Designing a minibinder against thioredoxin-like protein 4B

The target is thioredoxin-like protein 4B from a flowering plant, or possibly one domain of it. Its binding site spans a helical stretch, neighbouring strands and several loops.

Target sequence: MSYTEETLTEKREVNSIIRDTLDKVLVLRFGRSSDPVCLQLDDILAKSARDVSKFARVALADIDSEDVQVYVKYFDITLIPSTIFFFNAHHMKMDSGYV

Our starting point is a helical minibinder of 87 residues: MSDFDVREFEEELRRMPPGSEKAEALKNTMLFLLMPARFLERIIEDDEIDPRVRRKARELAEEIKESVADLYEEFMEEQARARRRRR

Predicted complex (target, then binder):
Amino acid sequence: MSYTEETLTEKREVNSIIRDTLDKVLVLRFGRSSDPVCLQLDDILAKSARDVSKFARVALADIDSEDVQVYVKYFDITLIPSTIFFFNAHHMKMDSGYV
Amino acid sequence: MSDFDVREFEEELRRMPPGSEKAEALKNTMLFLLMPARFLERIIEDDEIDPRVRRKARELAEEIKESVADLYEEFMEEQARARRRRR
């Protein structure tokens, strides 16, 4: 089984994953694959994918993409990594250190 | 088993000293799962959110907490095994 490790660079990709992820939590991580903290999170997710994928979908939004910057401004993302959680059209920023 | 306080449990896990590689992987999996659980609890508690959505959030949060409880049992077994090796 695989979970989503796809890096999102286009607005339509982000819109689609938010719309299409139903009855699981979408964890949208804003950051860069080259960032050491992002790499730590990505490593944890890779090692825990079997247990996590039952309940959550994780996607990586690349903040260096112009399209993604629309969401960076909308969610007022000032630090990386930052995570936004979605569940059935409801969202919340959960920036508390570990994820 | 799945009736634990998410915030309290997270704090307890974070205070635990490093164990074996397997124990640390189990701990990290539990710590990650607690974040979507905390998020879902915020959805459940918001009276302005559609009751149908809040019900679905409650169901998923309970499933997550059950999975965390199972992982915790495995984690404690690993910790016990490590203690036996040090004897």
């Amino acid at each position: 089984m695989s979970y989503t490790e796809e890096t999102l660079t286009e607005k339509r990709e982000v819109n689609s994953i938010i719309r299409d992820t139903l009855d699981k939590v979408l964890v949208l991580r804003f950051g860069r694959s080259s960032d050491p903290v992002c790499l730590q999170l990505d490593d944890i997710l890779a090692k825990s994918a079997r247990d996590v994928s039952k309940f959550a979908r994780v996607a990586l939004a690349d903040i260096d993409s112009e399209d993604v910057q629309v969401y960076v401004k909308y969610f007022d993302i000032t630090l990386i990594p930052s995570t936004i959680f979605f569940f059935n059209a409801h969202h919340m920023k959960m920036d508390s250190g570990y994820v | 088993m799945s009736d634990f306080d998410v915030r309290e449990f997270e704090e307890e896990l974070r205070r635990m000293p490093p164990g074996s590689e397997k124990a640390e992987a189990l701990k990290n999996t539990m710590l990650f799962l607690l974040m979507p659980a905390r998020f879902l609890e915020r959805i459940i508690e918001d009276d302005e959110i559609d009751p149908r959505v809040r019900r679905k959030a409650r169901e998923l949060a309970e499933e997550i907490k059950e999975s965390v409880a199972d992982l915790y049992e495995e984690f404690m077994e690993e910790q016990a095994r490590a203690r036996r090796r040090r004897r």

All structures here are computer models, and every effect on binding is predicted from them, not measured. Each mutant is built on the best design so far, the incumbent, and compared with it. Changes always refer to the binder.

The interaction made by the R42L/I64T mutant is predicted to gain strength over the starting design. Arg42, in the binder's second helix, lay against the target's Met92; leucine reaches both Met92 and Met94, plausibly a better match for these greasy side chains. In the third helix, Thr64 keeps isoleucine's contact with the target's Phe55. Neither change is tested alone, and the pair becomes the incumbent.

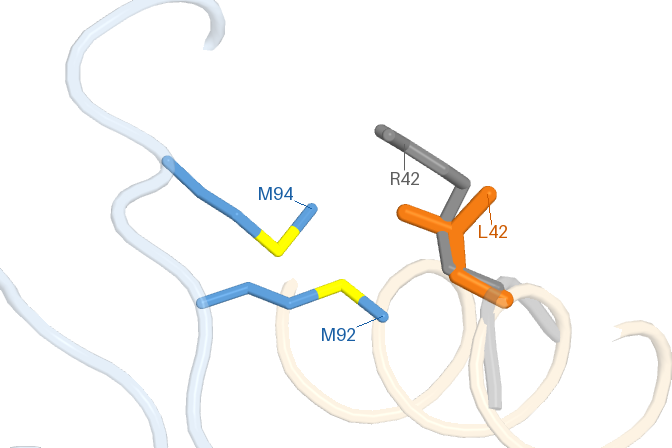
R42L beside target Met92 and Met94, with the old side chain gray, the new one orange and target residues blue. Throughout, dashed lines are the polar contacts of just the one model drawn; the text follows the consensus of the predictions, so the two can differ.

With R14D/F32R/I49V, the binder may well bind far less avidly, and the model finds no convincing pose. Its Phe32 had nestled against the target's Leu41, Val52 and Val58. Putting a charge among those hydrocarbons is the likeliest problem, though the other changes may contribute.

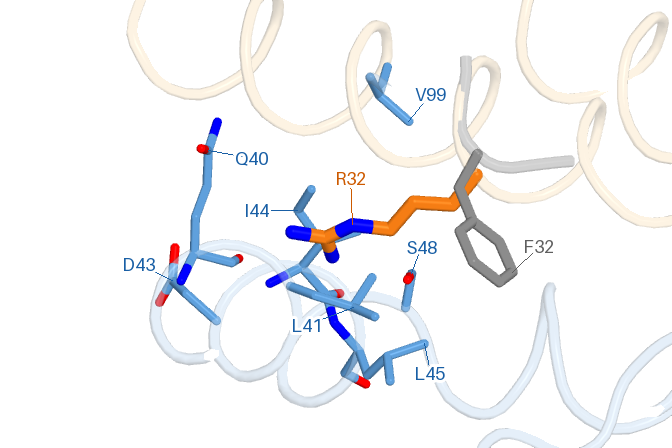
F32R, with designs superimposed, near target Leu41, Ile44, Leu45 and Ser48.

The R38N/A57L/L60E mutant shows much poorer predicted binding, again without a reliable pose. Binder Ala57 and Leu60 both met the target's Phe87, with Leu60 also touching Lys24 and Phe55. Leucine may crowd the space alanine filled, while glutamate brings charge between aromatic rings.

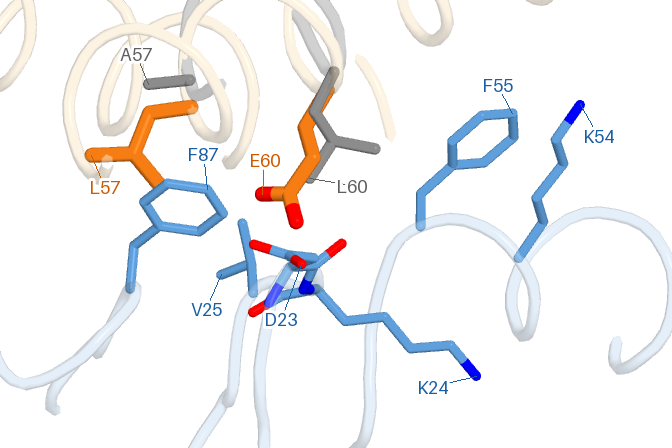
L60E and A57L, with designs superimposed, near target Lys24, Phe55 and Phe87.

For F39Y/I43L/A57I/L71V, computed affinity falls far below the incumbent's, and placement is uncertain. Binder Phe39 sat among the target's Val25, Phe85, Phe86, Phe87, Met92 and Met94, where a tyrosine hydroxyl might lack a partner. Bulk at binder position 57 is again a suspect.

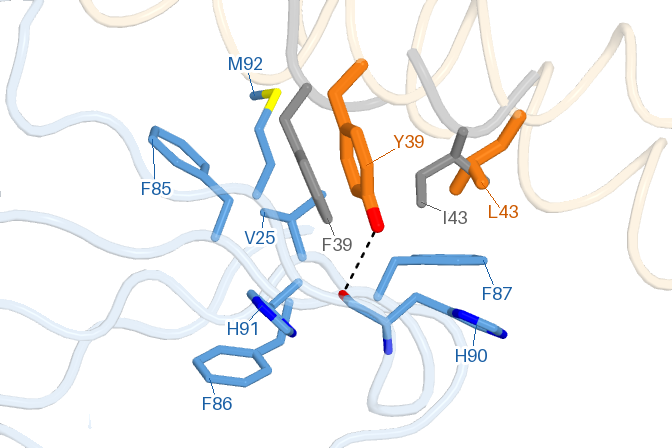
F39Y and I43L near target Val25, Phe85, Phe87 and Met92.

The interaction made by L33V/F39L/L60A/T64A is expected to lose much of its strength. No trustworthy pose emerges. The binder's Leu33, Leu60 and Thr64 all touched the target's Phe55, so shortening them together probably leaves that ring poorly covered.

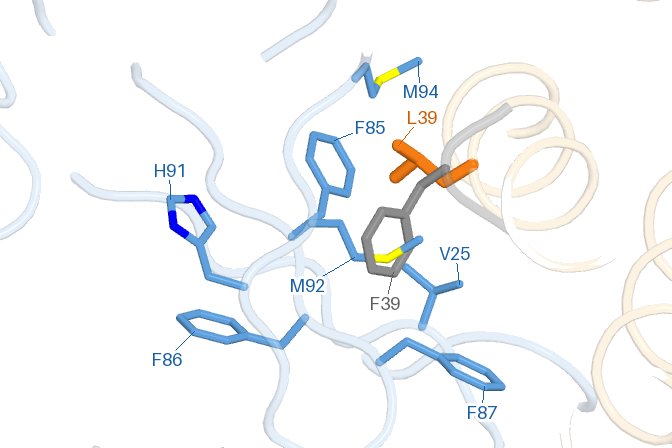
F39L near target Val25, Phe85, Phe87 and Met92.

With R14L/L40Y/L42E/E63Q, the binder is predicted to bind far less avidly. Its Tyr40 keeps leucine's contacts and adds hydrogen bonds to the target backbone at Val25 and Phe55. However, Glu42 only grazes target Met92 and loses Met94, while binder Leu33 and Pro36 lose contacts too. The new hydrogen bonds apparently cannot pay for the lost packing.

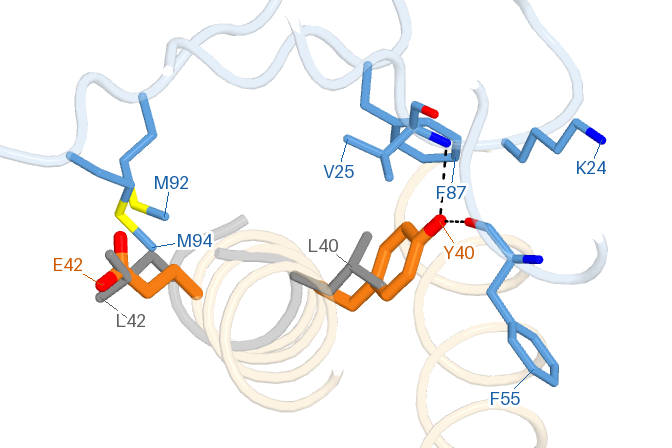
L40Y and L42E near target Val25, Phe55, Phe87, Met92 and Met94.

The F39K/V53T/L60F mutant shows far poorer modelled binding and no dependable pose. Lysine brings charge to the nonpolar patch that binder Phe39 occupied. Threonine adds polarity beside the target's Phe87 and His90, and phenylalanine may not fit where binder Leu60 did.

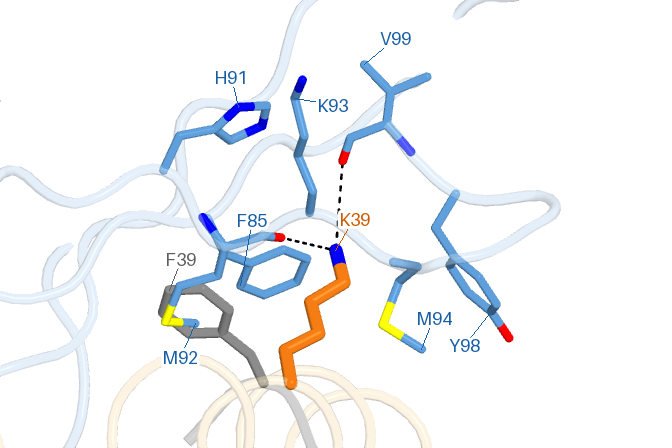
F39K near target Phe85, Met92 and Met94.

For M35Q/I43A, predicted affinity drops sharply, and the binder cannot be placed with confidence. Its Met35 rested on the target's Phe85 and Tyr98, while its Ile43 only brushed His90 and Met92. These contacts do not reveal which change matters.

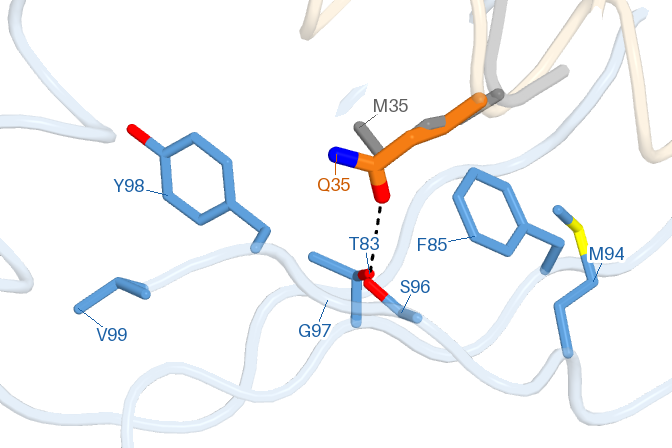
M35Q near target Phe85, Met94 and Tyr98.

The interaction made by L42H/I49V/L60F is computed to be much weaker, with no settled pose. Histidine is a more polar partner than leucine for the target's Met92 and Met94, and valine shortens the binder loop residue that touched His90. L60F recurs, once more with companions that obscure its effect.

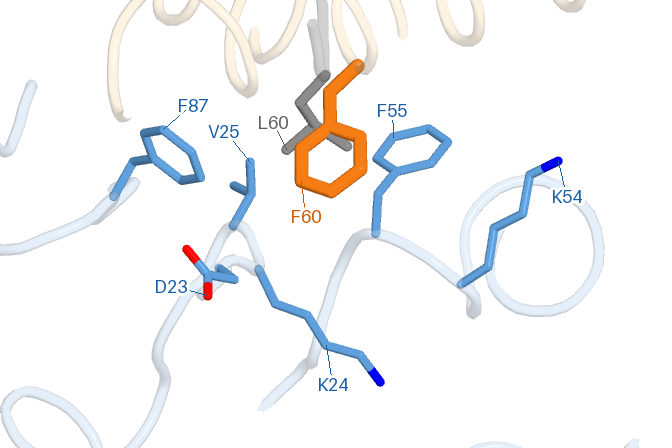
L60F near target Lys24, Phe55 and Phe87.

With L31F/L33I/I43K/E63Q, the binder may well bind much less avidly, and its position is unresolved. Of the replaced residues, only Leu33 had firm contacts, with the target's Val52 and Phe55. Isoleucine's branching could disturb that fit, or lysine could sit badly near target Met92.

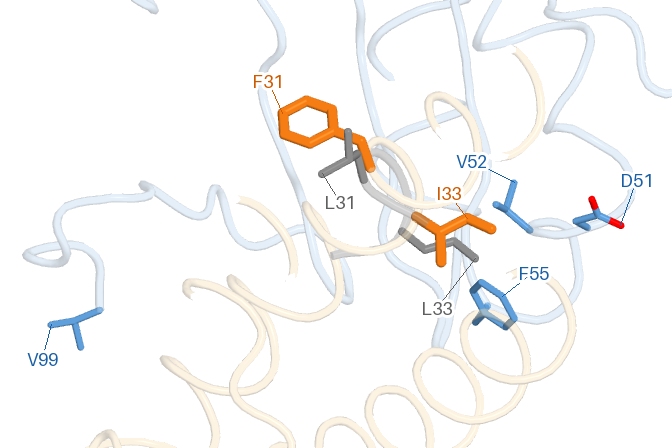
L33I and L31F near target Asp51, Val52 and Phe55.

The N28E/L33M/M35A mutant shows poorer predicted binding. Binder Glu28 still meets the target's Ile44, and Met33 retains Val52 and Phe55. Ala35 keeps target Phe85 but no longer reaches Tyr98, a loss that may explain part of the decline.

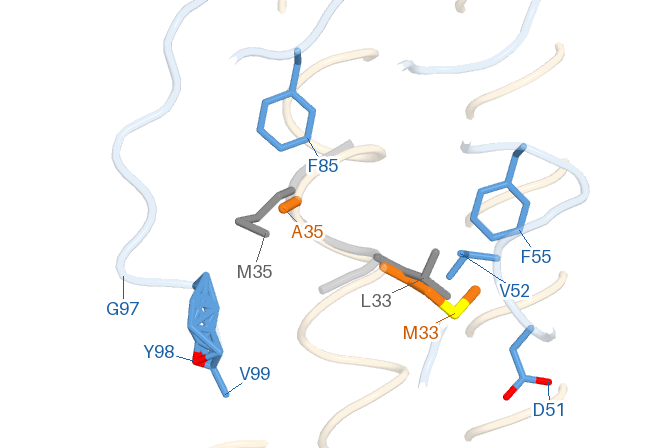
M35A and L33M near target Val52, Phe55, Phe85 and Tyr98.

For A25Q/P36Y, expected affinity falls steeply, and the binder adopts a different pose. Its Pro36 touched the target's Val25; tyrosine instead meets Leu45 and hydrogen-bonds to Ser48. Binder Gln25 bonds to target Asp35 and the Ile80 backbone. The large ring may simply not fit the original arrangement.

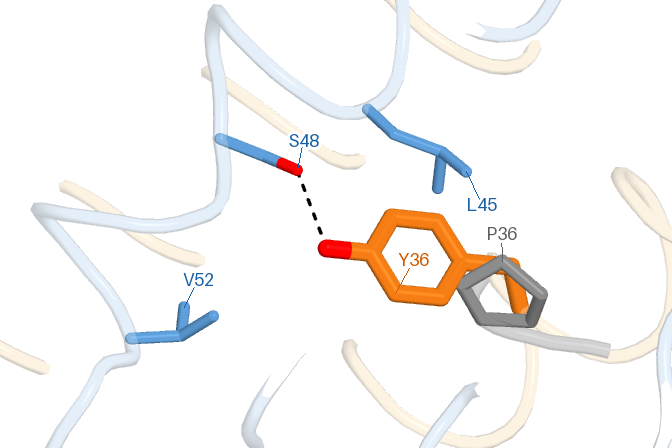
P36Y, with designs superimposed, near target Leu45, Ser48 and Val52.

The interaction made by M35Q/P36I/F39V/D46N is predicted to gain strength over the incumbent. Binder Ile36 adds the target's Ala56 to proline's contact with Val25, and removing a mid-helix proline may steady the helix. Val39 keeps target Val25, Phe85, Met92 and Met94 but gives up Phe86 and Phe87; binder Ile43 now meets Phe87. A larger residue at 36 and a smaller one at 39 may complement each other.

Binder Gln35 retains methionine's partners, so its earlier appearance with I43A did not rule it out, and Asn46 makes no lasting contact. All four changes carry forward, with the credit unassigned.

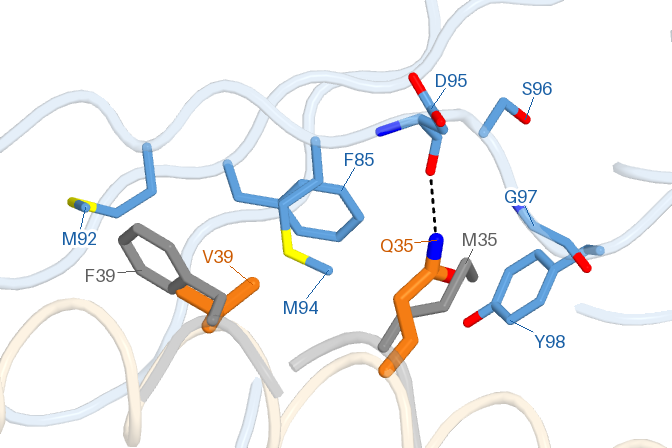
F39V and M35Q near target Phe85, Met92, Met94 and Tyr98.

With F32Y/L40M/K56M/A57S, the binder is expected to bind far less avidly, and no credible pose appears. Tyrosine adds a hydroxyl where binder Phe32 met the target's Val27, Leu45, Ser48, Val52 and Val58. K56M removes a salt bridge to target Asp23, and the other changes alter the packing around target Phe87. Any could be costly.

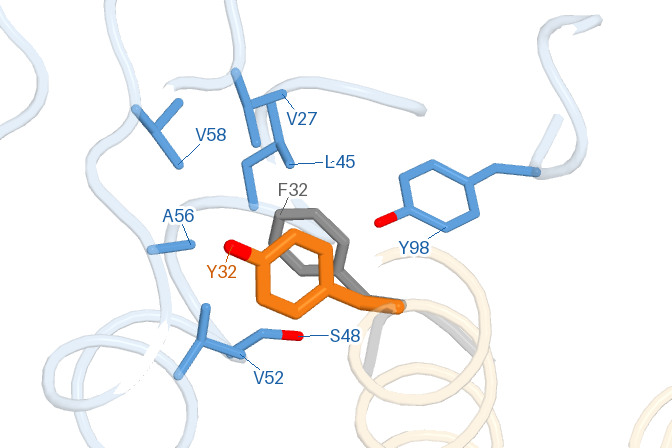
F32Y, with designs superimposed, near target Val27, Leu45, Val52 and Val58.

The F32H/I36Y/E63M/T64S mutant shows much poorer computed binding, in a different pose. Binder His32 leaves the hydrophobic pocket to hydrogen-bond with the target's Ser82 and Thr83, while Met63 and Ser64 abandon target Phe55. Tyrosine at binder position 36 again bonds to target Ser48, strengthening the suspicion that it favors another arrangement.

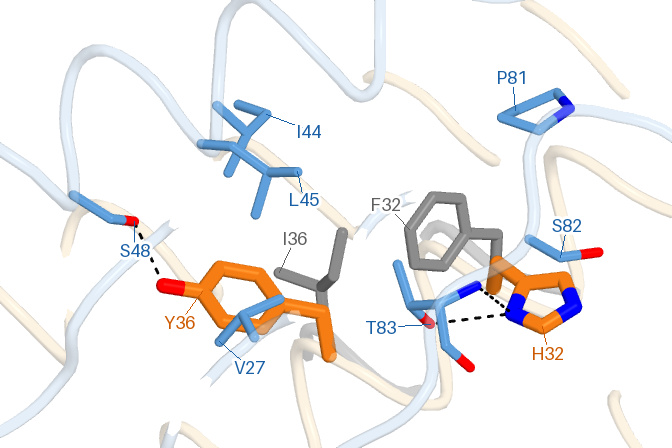
F32H and I36Y, with designs superimposed, near target Leu45, Ser48, Ser82 and Thr83.

For D3N/I43V/R87Q, predicted affinity rises above the incumbent's. Binder Val43 keeps isoleucine's contacts with the target's Phe87 and Met92, and the binder's Ile49 now reaches Met92 too, perhaps helped by its smaller neighbour. The changes near the binder's ends make no steady contacts, so the gain is only partly explained.

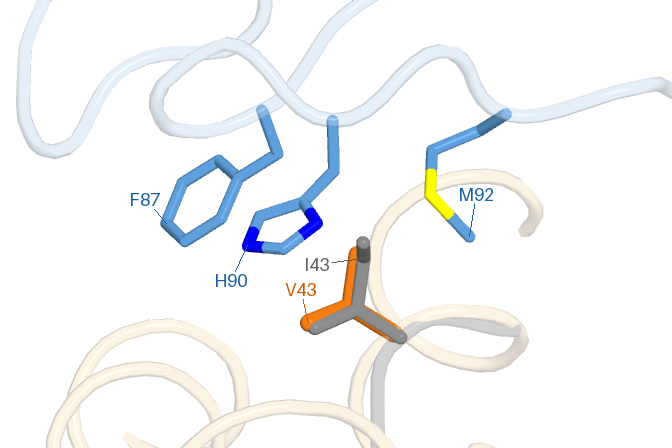
I43V near target Phe87, His90 and Met92.

That mutant is the overall best, carrying D3N/M35Q/P36I/F39V/R42L/I43V/D46N/I64T/R87Q. It is predicted to bind far better than the start, with a confidently modelled interface.

Final sequence: MSNFDVREFEEELRRMPPGSEKAEALKNTMLFLLQIARVLELVIENDEIDPRVRRKARELAEETKESVADLYEEFMEEQARARRRRQ

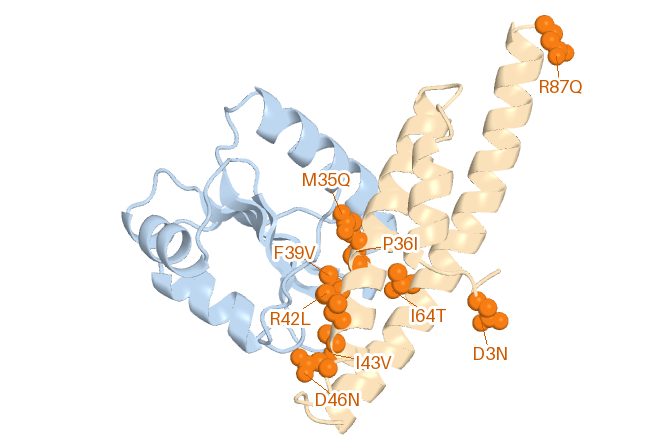
The final complex, with the target pale blue, the binder pale orange and side chains that differ from the start as orange spheres.

The predictions favor a closely fitted hydrophobic face on the binder's second and third helices. They keep phenylalanine at binder position 32, against the target's Val27, Leu45, Val52 and Val58. They favor aliphatic residues at binder positions 36, 39, 40, 42 and 43, covering target Val25, Phe85, Phe87, Met92 and Met94. Binder Leu33 and Leu60 cover target Phe55, and small Ala57 sits against target Phe87. At the rim, binder Lys56 and Glu63 form salt bridges with target Asp23 and Lys54, while binder Arg14 and Thr29 hydrogen-bond to target Tyr98 and Ser48.

The models disfavor mutants with charge at binder positions 32, 39 or 60, polar rings at 32 or 36, or bulk at 57. Since changes always came in groups, these cautions are inferences, but they suggest that extra hydrogen bonds are a poor substitute for snug nonpolar packing here.